Antibody edits against a DUF192 domain-containing protein, round by round

The target is a DUF192 domain-containing protein from Clostridia, and the sequence used may be one domain of it. The binder is an antibody Fv with a heavy chain (HC) and a light chain (LC), each numbered sequentially from its first residue.

Target sequence: MRVLNCKNNQVLVTNLRIANTFFKRLKGLMGEKSLTEGEGLLIIPCNFIHTFFMRFPIGAVFLDNKDYVVKTMEIKPFRISSVVYKAIKVLELPGGVIRKGLVQEGDRLIFIED

Starting design: VH: QVQLQQPGSELVRPGASVKLSCKASGYEIRLLATHWVKQRPGQGLEWIGNIDPRGNSTNYNEKFKRKATLTVDTSSNTAYMELSSLTSEDSAVYFCTVAEGAYWGQGTSVTVSS VL: DVVMTQTPLSLPVSLGDQASISCRSSQSLLDSYGNTWLHWYLQKPGQSPKLLIYKVSNRMSGVPDRFSGSGSGTDFTLKISRVEAEDLGVYFCSQALQLPLTFGGGTKLEIK

Modelled complex:
Amino acid sequence: MRVLNCKNNQVLVTNLRIANTFFKRLKGLMGEKSLTEGEGLLIIPCNFIHTFFMRFPIGAVFLDNKDYVVKTMEIKPFRISSVVYKAIKVLELPGGVIRKGLVQEGDRLIFIED
Amino acid sequence: QVQLQQPGSELVRPGASVKLSCKASGYEIRLLATHWVKQRPGQGLEWIGNIDPRGNSTNYNEKFKRKATLTVDTSSNTAYMELSSLTSEDSAVYFCTVAEGAYWGQGTSVTVSS
Amino acid sequence: DVVMTQTPLSLPVSLGDQASISCRSSQSLLDSYGNTWLHWYLQKPGQSPKLLIYKVSNRMSGVPDRFSGSGSGTDFTLKISRVEAEDLGVYFCSQALQLPLTFGGGTKLEIK
């Protein structure tokens, strides 16, 4: 599954993993050594994240039910976000994607299967 | 940032109960499990139990399940531990900790008068 | 319950010495995802424990590289390559694989 930003057809993710069960949401990225370019994790349902026991920073993209970006943040290990009440899912990206301006608040994302 | 605030000391009589507080700041207490740990003078650390508001679960070390009662008040962002039927064996420092031991309160010294 | 056995109980050193602390668990701390849930804490007098090293070998931010953790299975070691005065205190290992959470008995690092 791929993820695109509608405003410029920018490819954000070429290999998306989905955490949609209790255990997958609990695990998140805790066991990973890194998150490389093109990788992403979608956590659903979700409106906050933490990075406890992670080894690397991530970019977090909070999405509403229409896949509009309602908040973005770069997060270091051992942090917890505030609750983003408009969000129903969170896309976790490699650190630096948000800083590079590839996704920002108000953007709409498209999830493309197969 | 994540911080946990505990009162410094409590002086209590044998046979009474005491309710220890752990006030969270920098995050919403409903988002993380809160753990409690006992340390007697010159002794090691003993895990008492945890309370996880997200999972609606409370777990006790068998040693403490007749001694301690854990609760959370989300409106005040505070976790509580009540210790009952106090004896001199209950004189110790009691810590709260979150994020599986990544953040600790400064501890409450409980003294049970003889 | 997972028993954590820590040696030595007291470790007198001179500043600049290497220090080595051993921790053994009564069972493997490896989970099904490949993580080993062994942590090291430092507690200074009058303070709470402070997480130093997590999952065997990962230093917390701000922890000097003279601290290193190693081990696998049930045998783990914390090393300090050159002890400084700020390193003195009581070191605990812990397991976070399963409940109840359990801790080693502590190692007091102190000046000779």

Both the structures and the verdicts here are computed: each binding outcome is a prediction drawn from a modeled complex of target and binder, not a measurement.

The starting design sits on a largely hydrophobic patch edged with positive charge. On the heavy chain, Leu31 packs against target Phe48, Ile80 and Val83, Leu32 and Ala99 reach target Phe52, and Ala102 meets target Phe78. HC Arg30 hydrogen-bonds to target Tyr85, and HC Glu100 lies against target Phe53. On the light chain, Tyr33 stacks over target Lys27, Trp37 covers target Met30 and Phe53, and Tyr54 packs on target Phe53 and Phe78 while hydrogen-bonding to the backbone of target Met54. LC Lys55 hydrogen-bonds to the backbone of target Met30 and Phe53, but lies close to target Arg55.

Round 1. The edits are HC Glu28→Val in CDR-H1 and LC His39→Arg in the framework. The pair is strongly disfavored by the calculation, so the starting design remains the best design so far. Glu28 makes only slight contact with target Val83 and Tyr85, while His39 packs on target Phe53. The variant's own pose is too uncertain to read. Arg39 probably suits the aromatic Phe53 less well, but the two edits can't be separated.

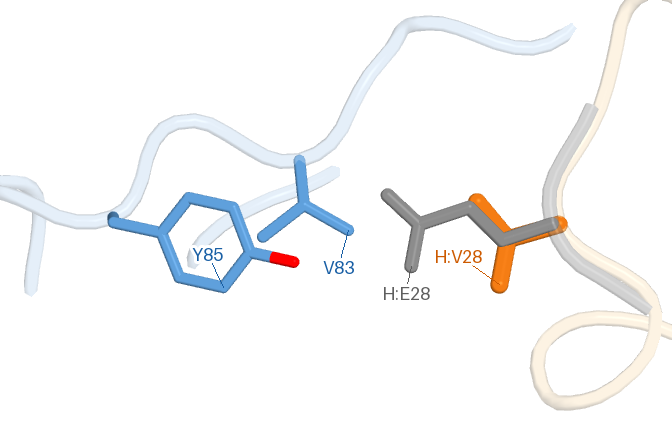
Close-up of HC Glu28→Val near target Val83 and Tyr85, with the variant laid onto the earlier design's pose; the old side chain is gray, the new one orange and the target blue. These views use one predicted model apiece and draw its polar contacts as dashes; only those that persist from model to model count as bonds in the text.

Round 2. HC Ala102→Gly in CDR-H3 is paired with LC Tyr54→Trp in CDR-L2. Together they rank lower than the best design so far, which stays. Ala102 packs on target Phe78, and Tyr54 combines packing on Phe53 and Phe78 with its hydrogen bond to the Met54 backbone. No reliable contacts can be read for the replacements. Glycine has no side chain to offer Phe78, which may contribute.

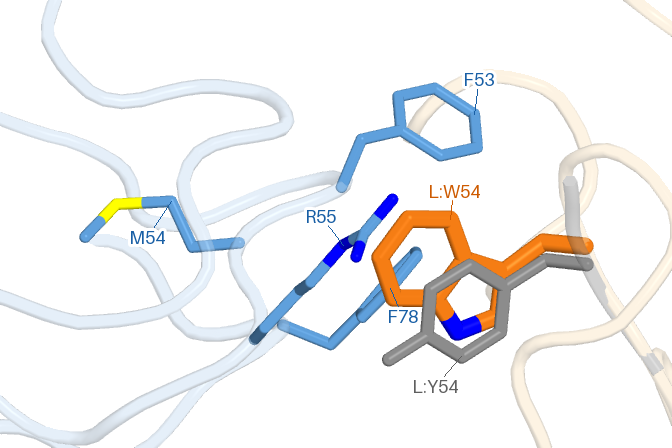
Close-up of LC Tyr54→Trp, with target Phe53, Met54, Arg55 and Phe78.

Round 3. Two CDR-L2 edits come together, LC Tyr54→Met and LC Asn58→Gln. They underperform badly in silico and are dropped. Methionine is hydrophobic but lacks the hydroxyl and aromatic ring of Tyr54, a likely handicap beside two phenylalanines. Asn58 only grazes target Arg55 at this stage, and where Gln58 would settle is unclear.

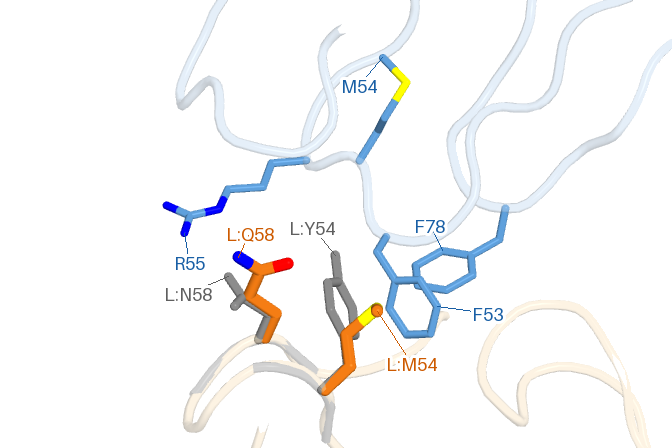
Close-up of LC Tyr54→Met and Asn58→Gln near target Phe53, Met54, Arg55 and Phe78, with the variant laid onto the earlier design's pose.

Round 4. A single edit, LC Lys55→Ile in CDR-L2, comes out ahead in the prediction and becomes the best design so far. Lys55 gives up its hydrogen bonds to the target backbone and its packing on Phe53; Ile55 makes only light contact with target Gly31 and Phe53. In the new model, LC Asn35 hydrogen-bonds to the backbone of target Met30 and LC Asn58 to target Arg55. Removing a positive charge from beside Arg55 is the likeliest benefit.

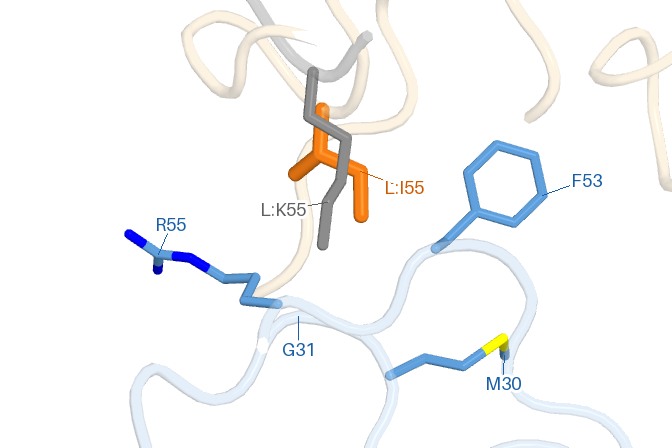
Close-up of LC Lys55→Ile, with target Met30, Gly31, Phe53 and Arg55.

Round 5. HC Ala102→Glu is tried with LC Tyr33→Gly in CDR-L1. The calculation ranks the pair far lower, and neither edit is kept. Ala102 is a small, nonpolar partner for target Phe78, whereas glutamate brings a charge to that greasy surface. Gly33 also lacks the ring that Tyr33 lays against target Lys27. Either loss could matter, and the new pose is too poorly defined to apportion blame.

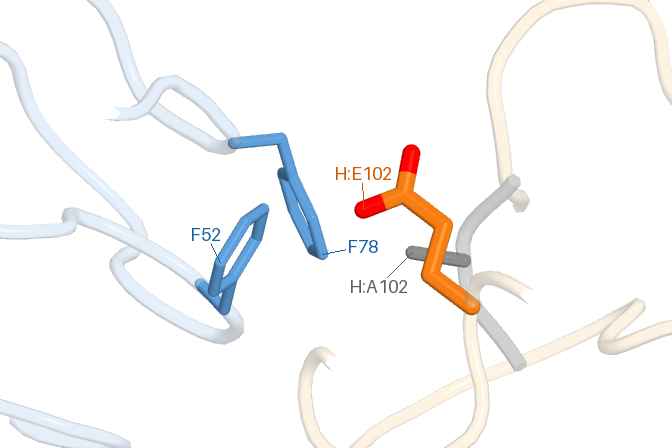
Close-up of HC Ala102→Glu, with target Phe52 and Phe78.

Round 6. Both edits fall in CDR-L1: LC Tyr33→Phe and LC Asn35→Asp. They come out far behind in the prediction, leaving the round 4 design in place. Phenylalanine keeps the ring of Tyr33 but drops its hydroxyl; aspartate replaces the neutral Asn35, which hydrogen-bonds to the Met30 backbone, with a negative charge. The model gives no dependable view of either new side chain, so the cause stays open.

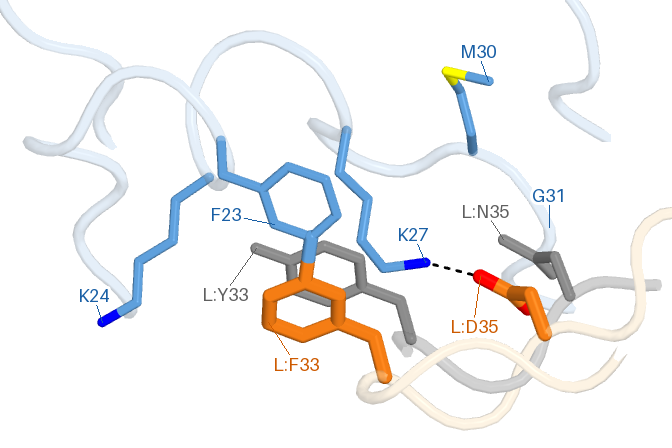
Close-up of LC Tyr33→Phe and Asn35→Asp, with target Phe23, Lys24, Lys27, Met30 and Gly31.

Round 7. HC Leu31→Ile in CDR-H1 joins LC Tyr33→Arg. The combination ranks lower and is not carried forward. Ile31 still packs on target Phe48 and Ile80 but loses Val83. Arg33 gains a salt bridge with target Glu32 and hydrogen bonds to the backbone of Gly28 and Met30, yet it sits close to the like-charged Lys27. That repulsion may offset the gains, and the hydrogen bonds from HC Arg30 to Tyr85 and LC Asn58 to Arg55 also disappear.

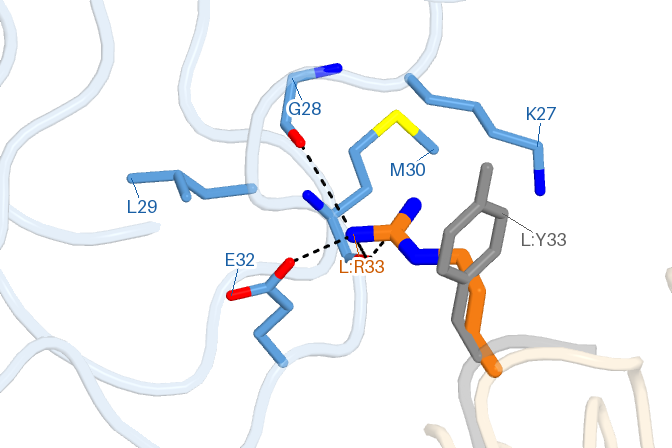
Close-up of LC Tyr33→Arg, with target Lys27, Gly28, Leu29, Met30 and Glu32 and the old binder laid onto the new pose.

Round 8. The edits are HC Leu31→Thr and LC Asn58→Ser. This pair is disfavored by the calculation, and the best design so far is unchanged. Thr31 holds on to target Phe48 but loses Ile80 and Val83, as might be expected of a smaller, more polar side chain. Ser58 keeps the hydrogen bond to target Arg55 without the packing.

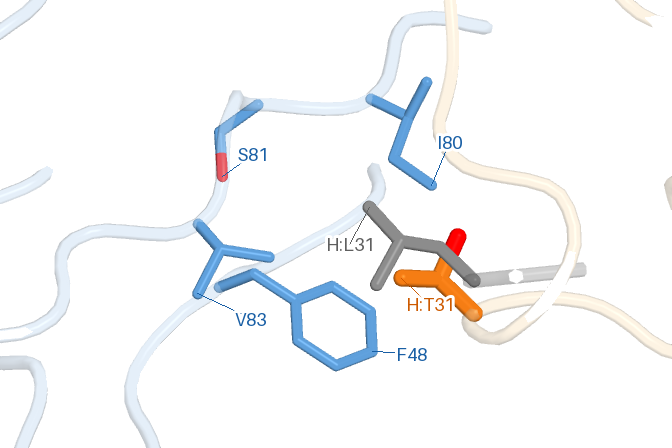
Close-up of HC Leu31→Thr, with target Phe48, Ile80, Ser81 and Val83.

Round 9. HC Glu100→Ala in CDR-H3 and LC Met60→Ala in the framework are tested together. They rank far lower and are set aside. Glu100 packs on target Phe53 and Met60 on target Phe78; alanine is smaller than either, so lost packing is a plausible reason. The variant's interface is too uncertain to confirm it.

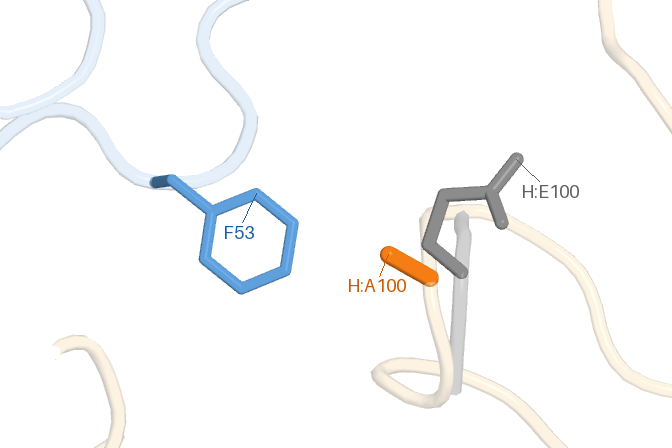
Close-up of HC Glu100→Ala, with target Phe53.

Round 10. HC Glu100→Asp is combined with LC Asn35→Phe. The result underperforms the best design so far in silico. Asp100 still packs on target Phe53, and Phe35 spreads over target Lys27, Met30 and Gly31, but the hydrogen bond from Asn35 to the Met30 backbone is gone. Losing that polar contact may outweigh the added packing.

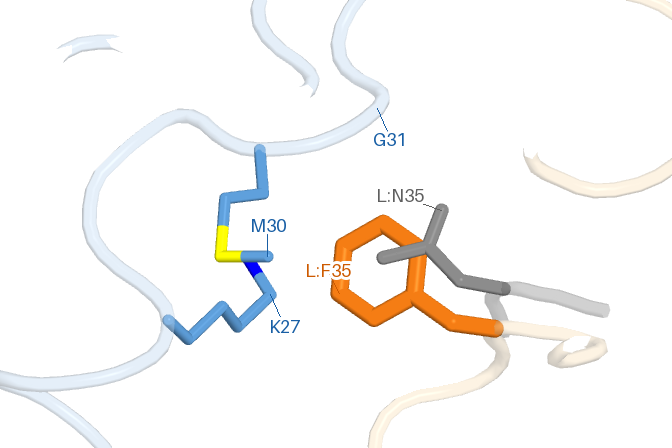
Close-up of LC Asn35→Phe, with target Lys27, Met30 and Gly31.

Round 11. LC Asn58→Lys is made alone, and the calculation disfavors it heavily. Asn58 hydrogen-bonds to target Arg55 and packs on it. The placement of Lys58 can't be trusted in detail, but a second positive charge near Arg55 is a likely source of repulsion. Asn58 stays.

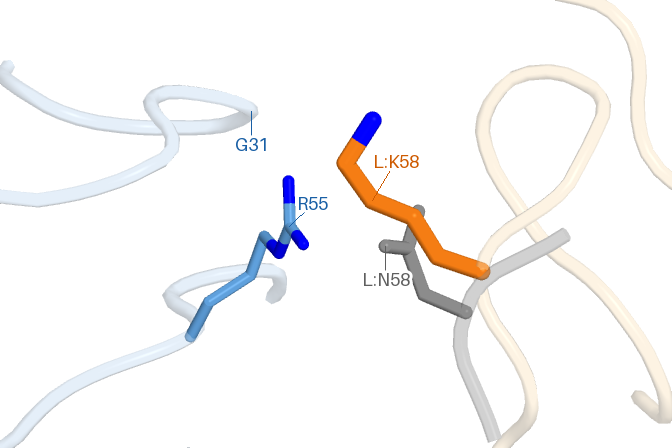
Close-up of LC Asn58→Lys, with target Gly31 and Arg55.

Round 12. HC Asp52→Thr in CDR-H2 and HC Glu100→Pro go in together. The pair outperforms its predecessor in silico, and both edits enter the best design so far. Position 52 has no steady target contact before or after, and Pro100 touches Phe53 more lightly than Glu100 does. The contacts therefore don't explain the gain, nor show which edit supplies it.

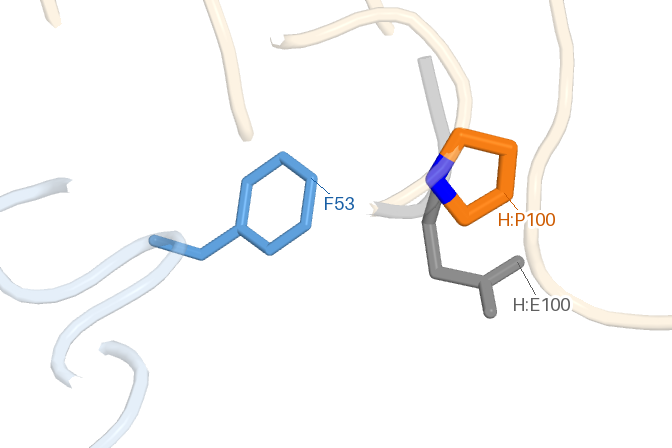
Close-up of HC Glu100→Pro, with target Phe53.

Round 13. HC Leu31→Tyr is paired with LC Ile55→Phe. Together they come out behind in the prediction, and the round 12 design holds. Tyr31 keeps target Phe48 and Val83 but loses Ile80, while Phe55 packs on Met30, Gly31 and Phe53, far more than Ile55 does. Extra aromatic contact is evidently not enough here; the bulkier Tyr31 may fit its site less well.

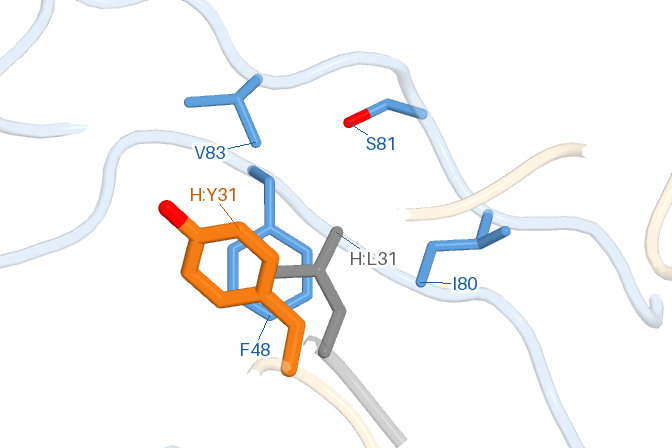
Close-up of HC Leu31→Tyr, with target Phe48, Ile80, Ser81 and Val83.

Round 14. HC Tyr27→Arg in CDR-H1 accompanies LC Tyr54→Leu. The pair ranks far lower, and both tyrosines remain. Tyr27 packs on target Ile80, a poor partner for a charged arginine. Leu54 can offer neither the ring nor the hydroxyl of Tyr54. Either change could hurt, and the modeled pose is too vague to decide between them.

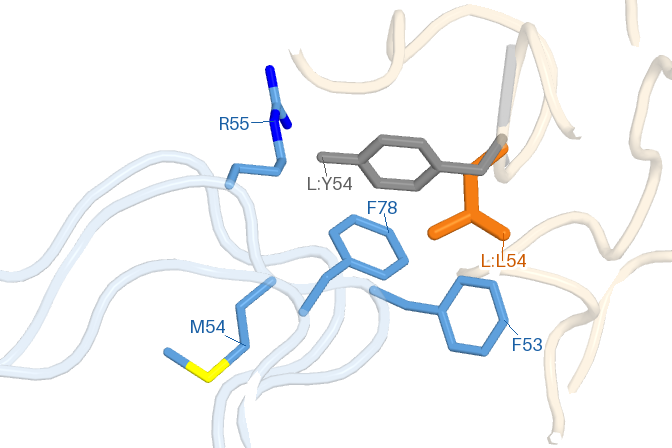
Close-up of LC Tyr54→Leu near target Phe53, Met54, Arg55 and Phe78, with the variant laid onto the earlier design's pose.

Round 15. HC Glu28→Ile and LC Trp37→Phe are the next edits, and the calculation places them far behind. Phe37 still packs on target Met30 but loses Phe53, consistent with its smaller ring system. Ile28 keeps only a faint contact with Val83, and the hydrogen bond from HC Arg30 to Tyr85 is lost. New packing by LC Tyr33 on Phe23 and LC Leu51 on Phe78 doesn't rescue the pair.

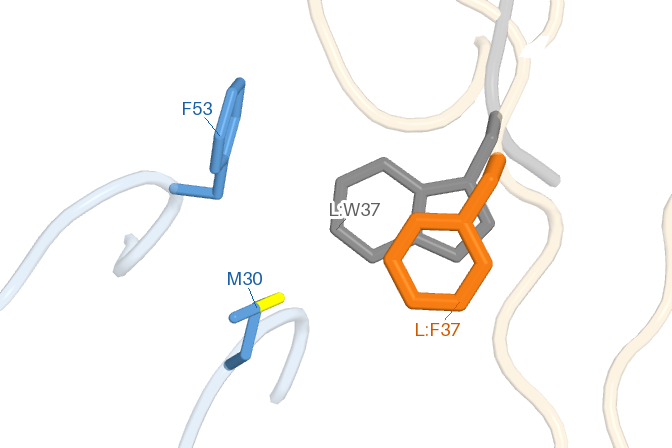
Close-up of LC Trp37→Phe, with target Met30 and Phe53.

Round 16. HC Leu32→Val in CDR-H1 comes with HC Gly55→Leu in CDR-H2. The two are favored by the calculation and become part of the best design so far. Val32 keeps its predecessor's packing on target Phe52 and Ile80, and Leu55 adds a light touch on Phe22. Elsewhere, packing appears from HC Arg54 on Phe48, HC Pro100 on Phe53 and LC Leu51 on Phe78, while the HC Arg30 hydrogen bond to Tyr85 and some heavy-chain packing vanish. With contacts moving both ways, the reason is unsettled.

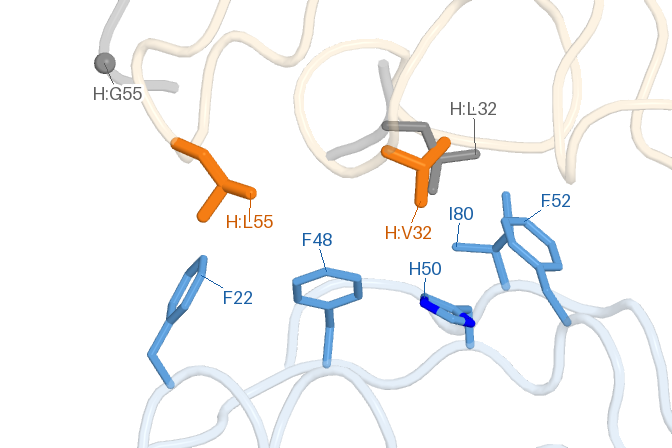
Close-up of HC Leu32→Val and Gly55→Leu, with target Phe22, Phe48, His50, Phe52 and Ile80.

Round 17. LC Ile55→Lys, alone, restores the starting residue at this position. It ranks far lower and is rejected. Lys55 regains packing on Phe53 and a hydrogen bond to its backbone, but the hydrogen bonds from LC Asn35 to the Met30 backbone and from LC Asn58 to Arg55 are lost. This mirrors round 4, and the positive charge near Arg55 again looks like the probable liability.

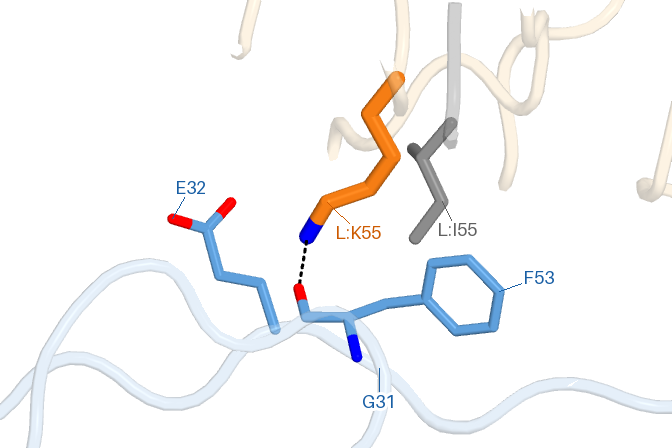
Close-up of LC Ile55→Lys, with target Gly31, Glu32 and Phe53.

Round 18. HC Val32→Leu restores another starting residue, alongside LC Asn35→Gln. The pair underperforms in silico and is not kept. Leu32 packs on the same Phe52 and Ile80 as Val32, and other heavy-chain packing returns. Gln35, however, packs on Gly31 without the hydrogen bond to the Met30 backbone. That loss may matter, though the edits are not tested apart.

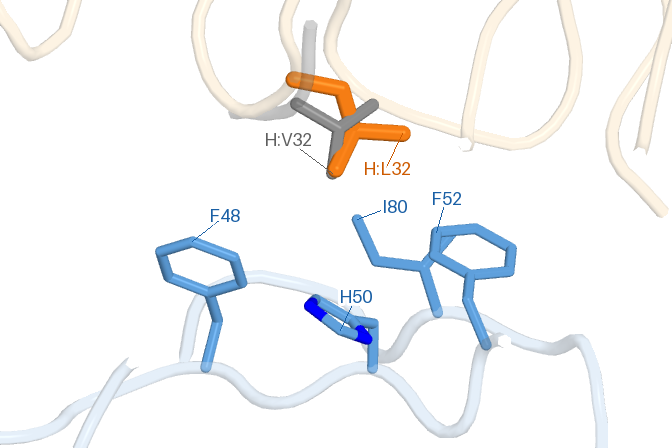
Close-up of HC Val32→Leu, with target Phe48, His50, Phe52 and Ile80.

The overall best is thus the round 16 design, carrying LC Lys55→Ile, HC Asp52→Thr, HC Glu100→Pro, HC Leu32→Val and HC Gly55→Leu. It ranks far higher than the start, although its modeled interface earns only moderate confidence.

Final design: VH: QVQLQQPGSELVRPGASVKLSCKASGYEIRLVATHWVKQRPGQGLEWIGNITPRLNSTNYNEKFKRKATLTVDTSSNTAYMELSSLTSEDSAVYFCTVAPGAYWGQGTSVTVSS VL: DVVMTQTPLSLPVSLGDQASISCRSSQSLLDSYGNTWLHWYLQKPGQSPKLLIYIVSNRMSGVPDRFSGSGSGTDFTLKISRVEAEDLGVYFCSQALQLPLTFGGGTKLEIK

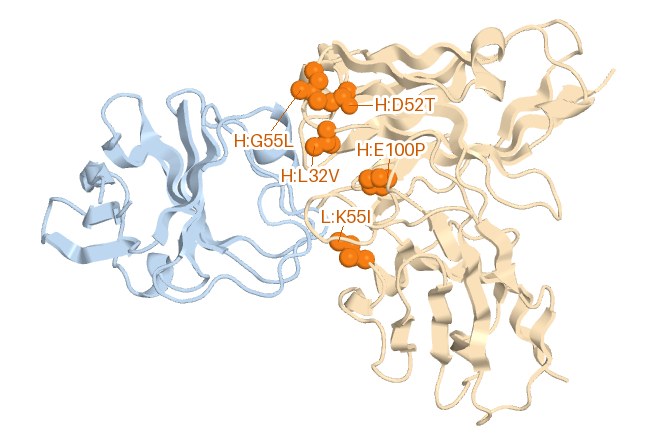
The whole final complex, with the target pale blue, the binder pale orange and the side chains that differ from the start shown as orange spheres.

What this target wants, so far as the predictions go, is a hydrophobic and aromatic surface with a few well-placed polar groups. The clearest lesson is at LC 55, where single edits in both directions favor isoleucine over lysine. Next to it, LC 58 favors neutral asparagine, and lysine alone is heavily disfavored. Near target Arg55, then, avoid adding positive charge.

The other lessons are softer, because the edits came in pairs. LC Tyr54, with its ring and hydroxyl, outranks every pair that replaces it with Trp, Met or Leu. LC Trp37 offers broad aromatic cover for Met30 and Phe53, and LC Tyr33 and Asn35 are best left alone on present evidence. On the heavy chain, Leu31 serves the Phe48 and Val83 region better than pairs carrying Ile, Thr or Tyr, and position 102 appears to want a small, nonpolar alanine against Phe78. Valine at HC 32 and proline at HC 100 appear in favored pairs, but their own contributions remain unproven. More contact is no guarantee of a better rank: several disfavored edits gain packing or hydrogen bonds, so charge, fit and the neighboring contacts deserve equal attention.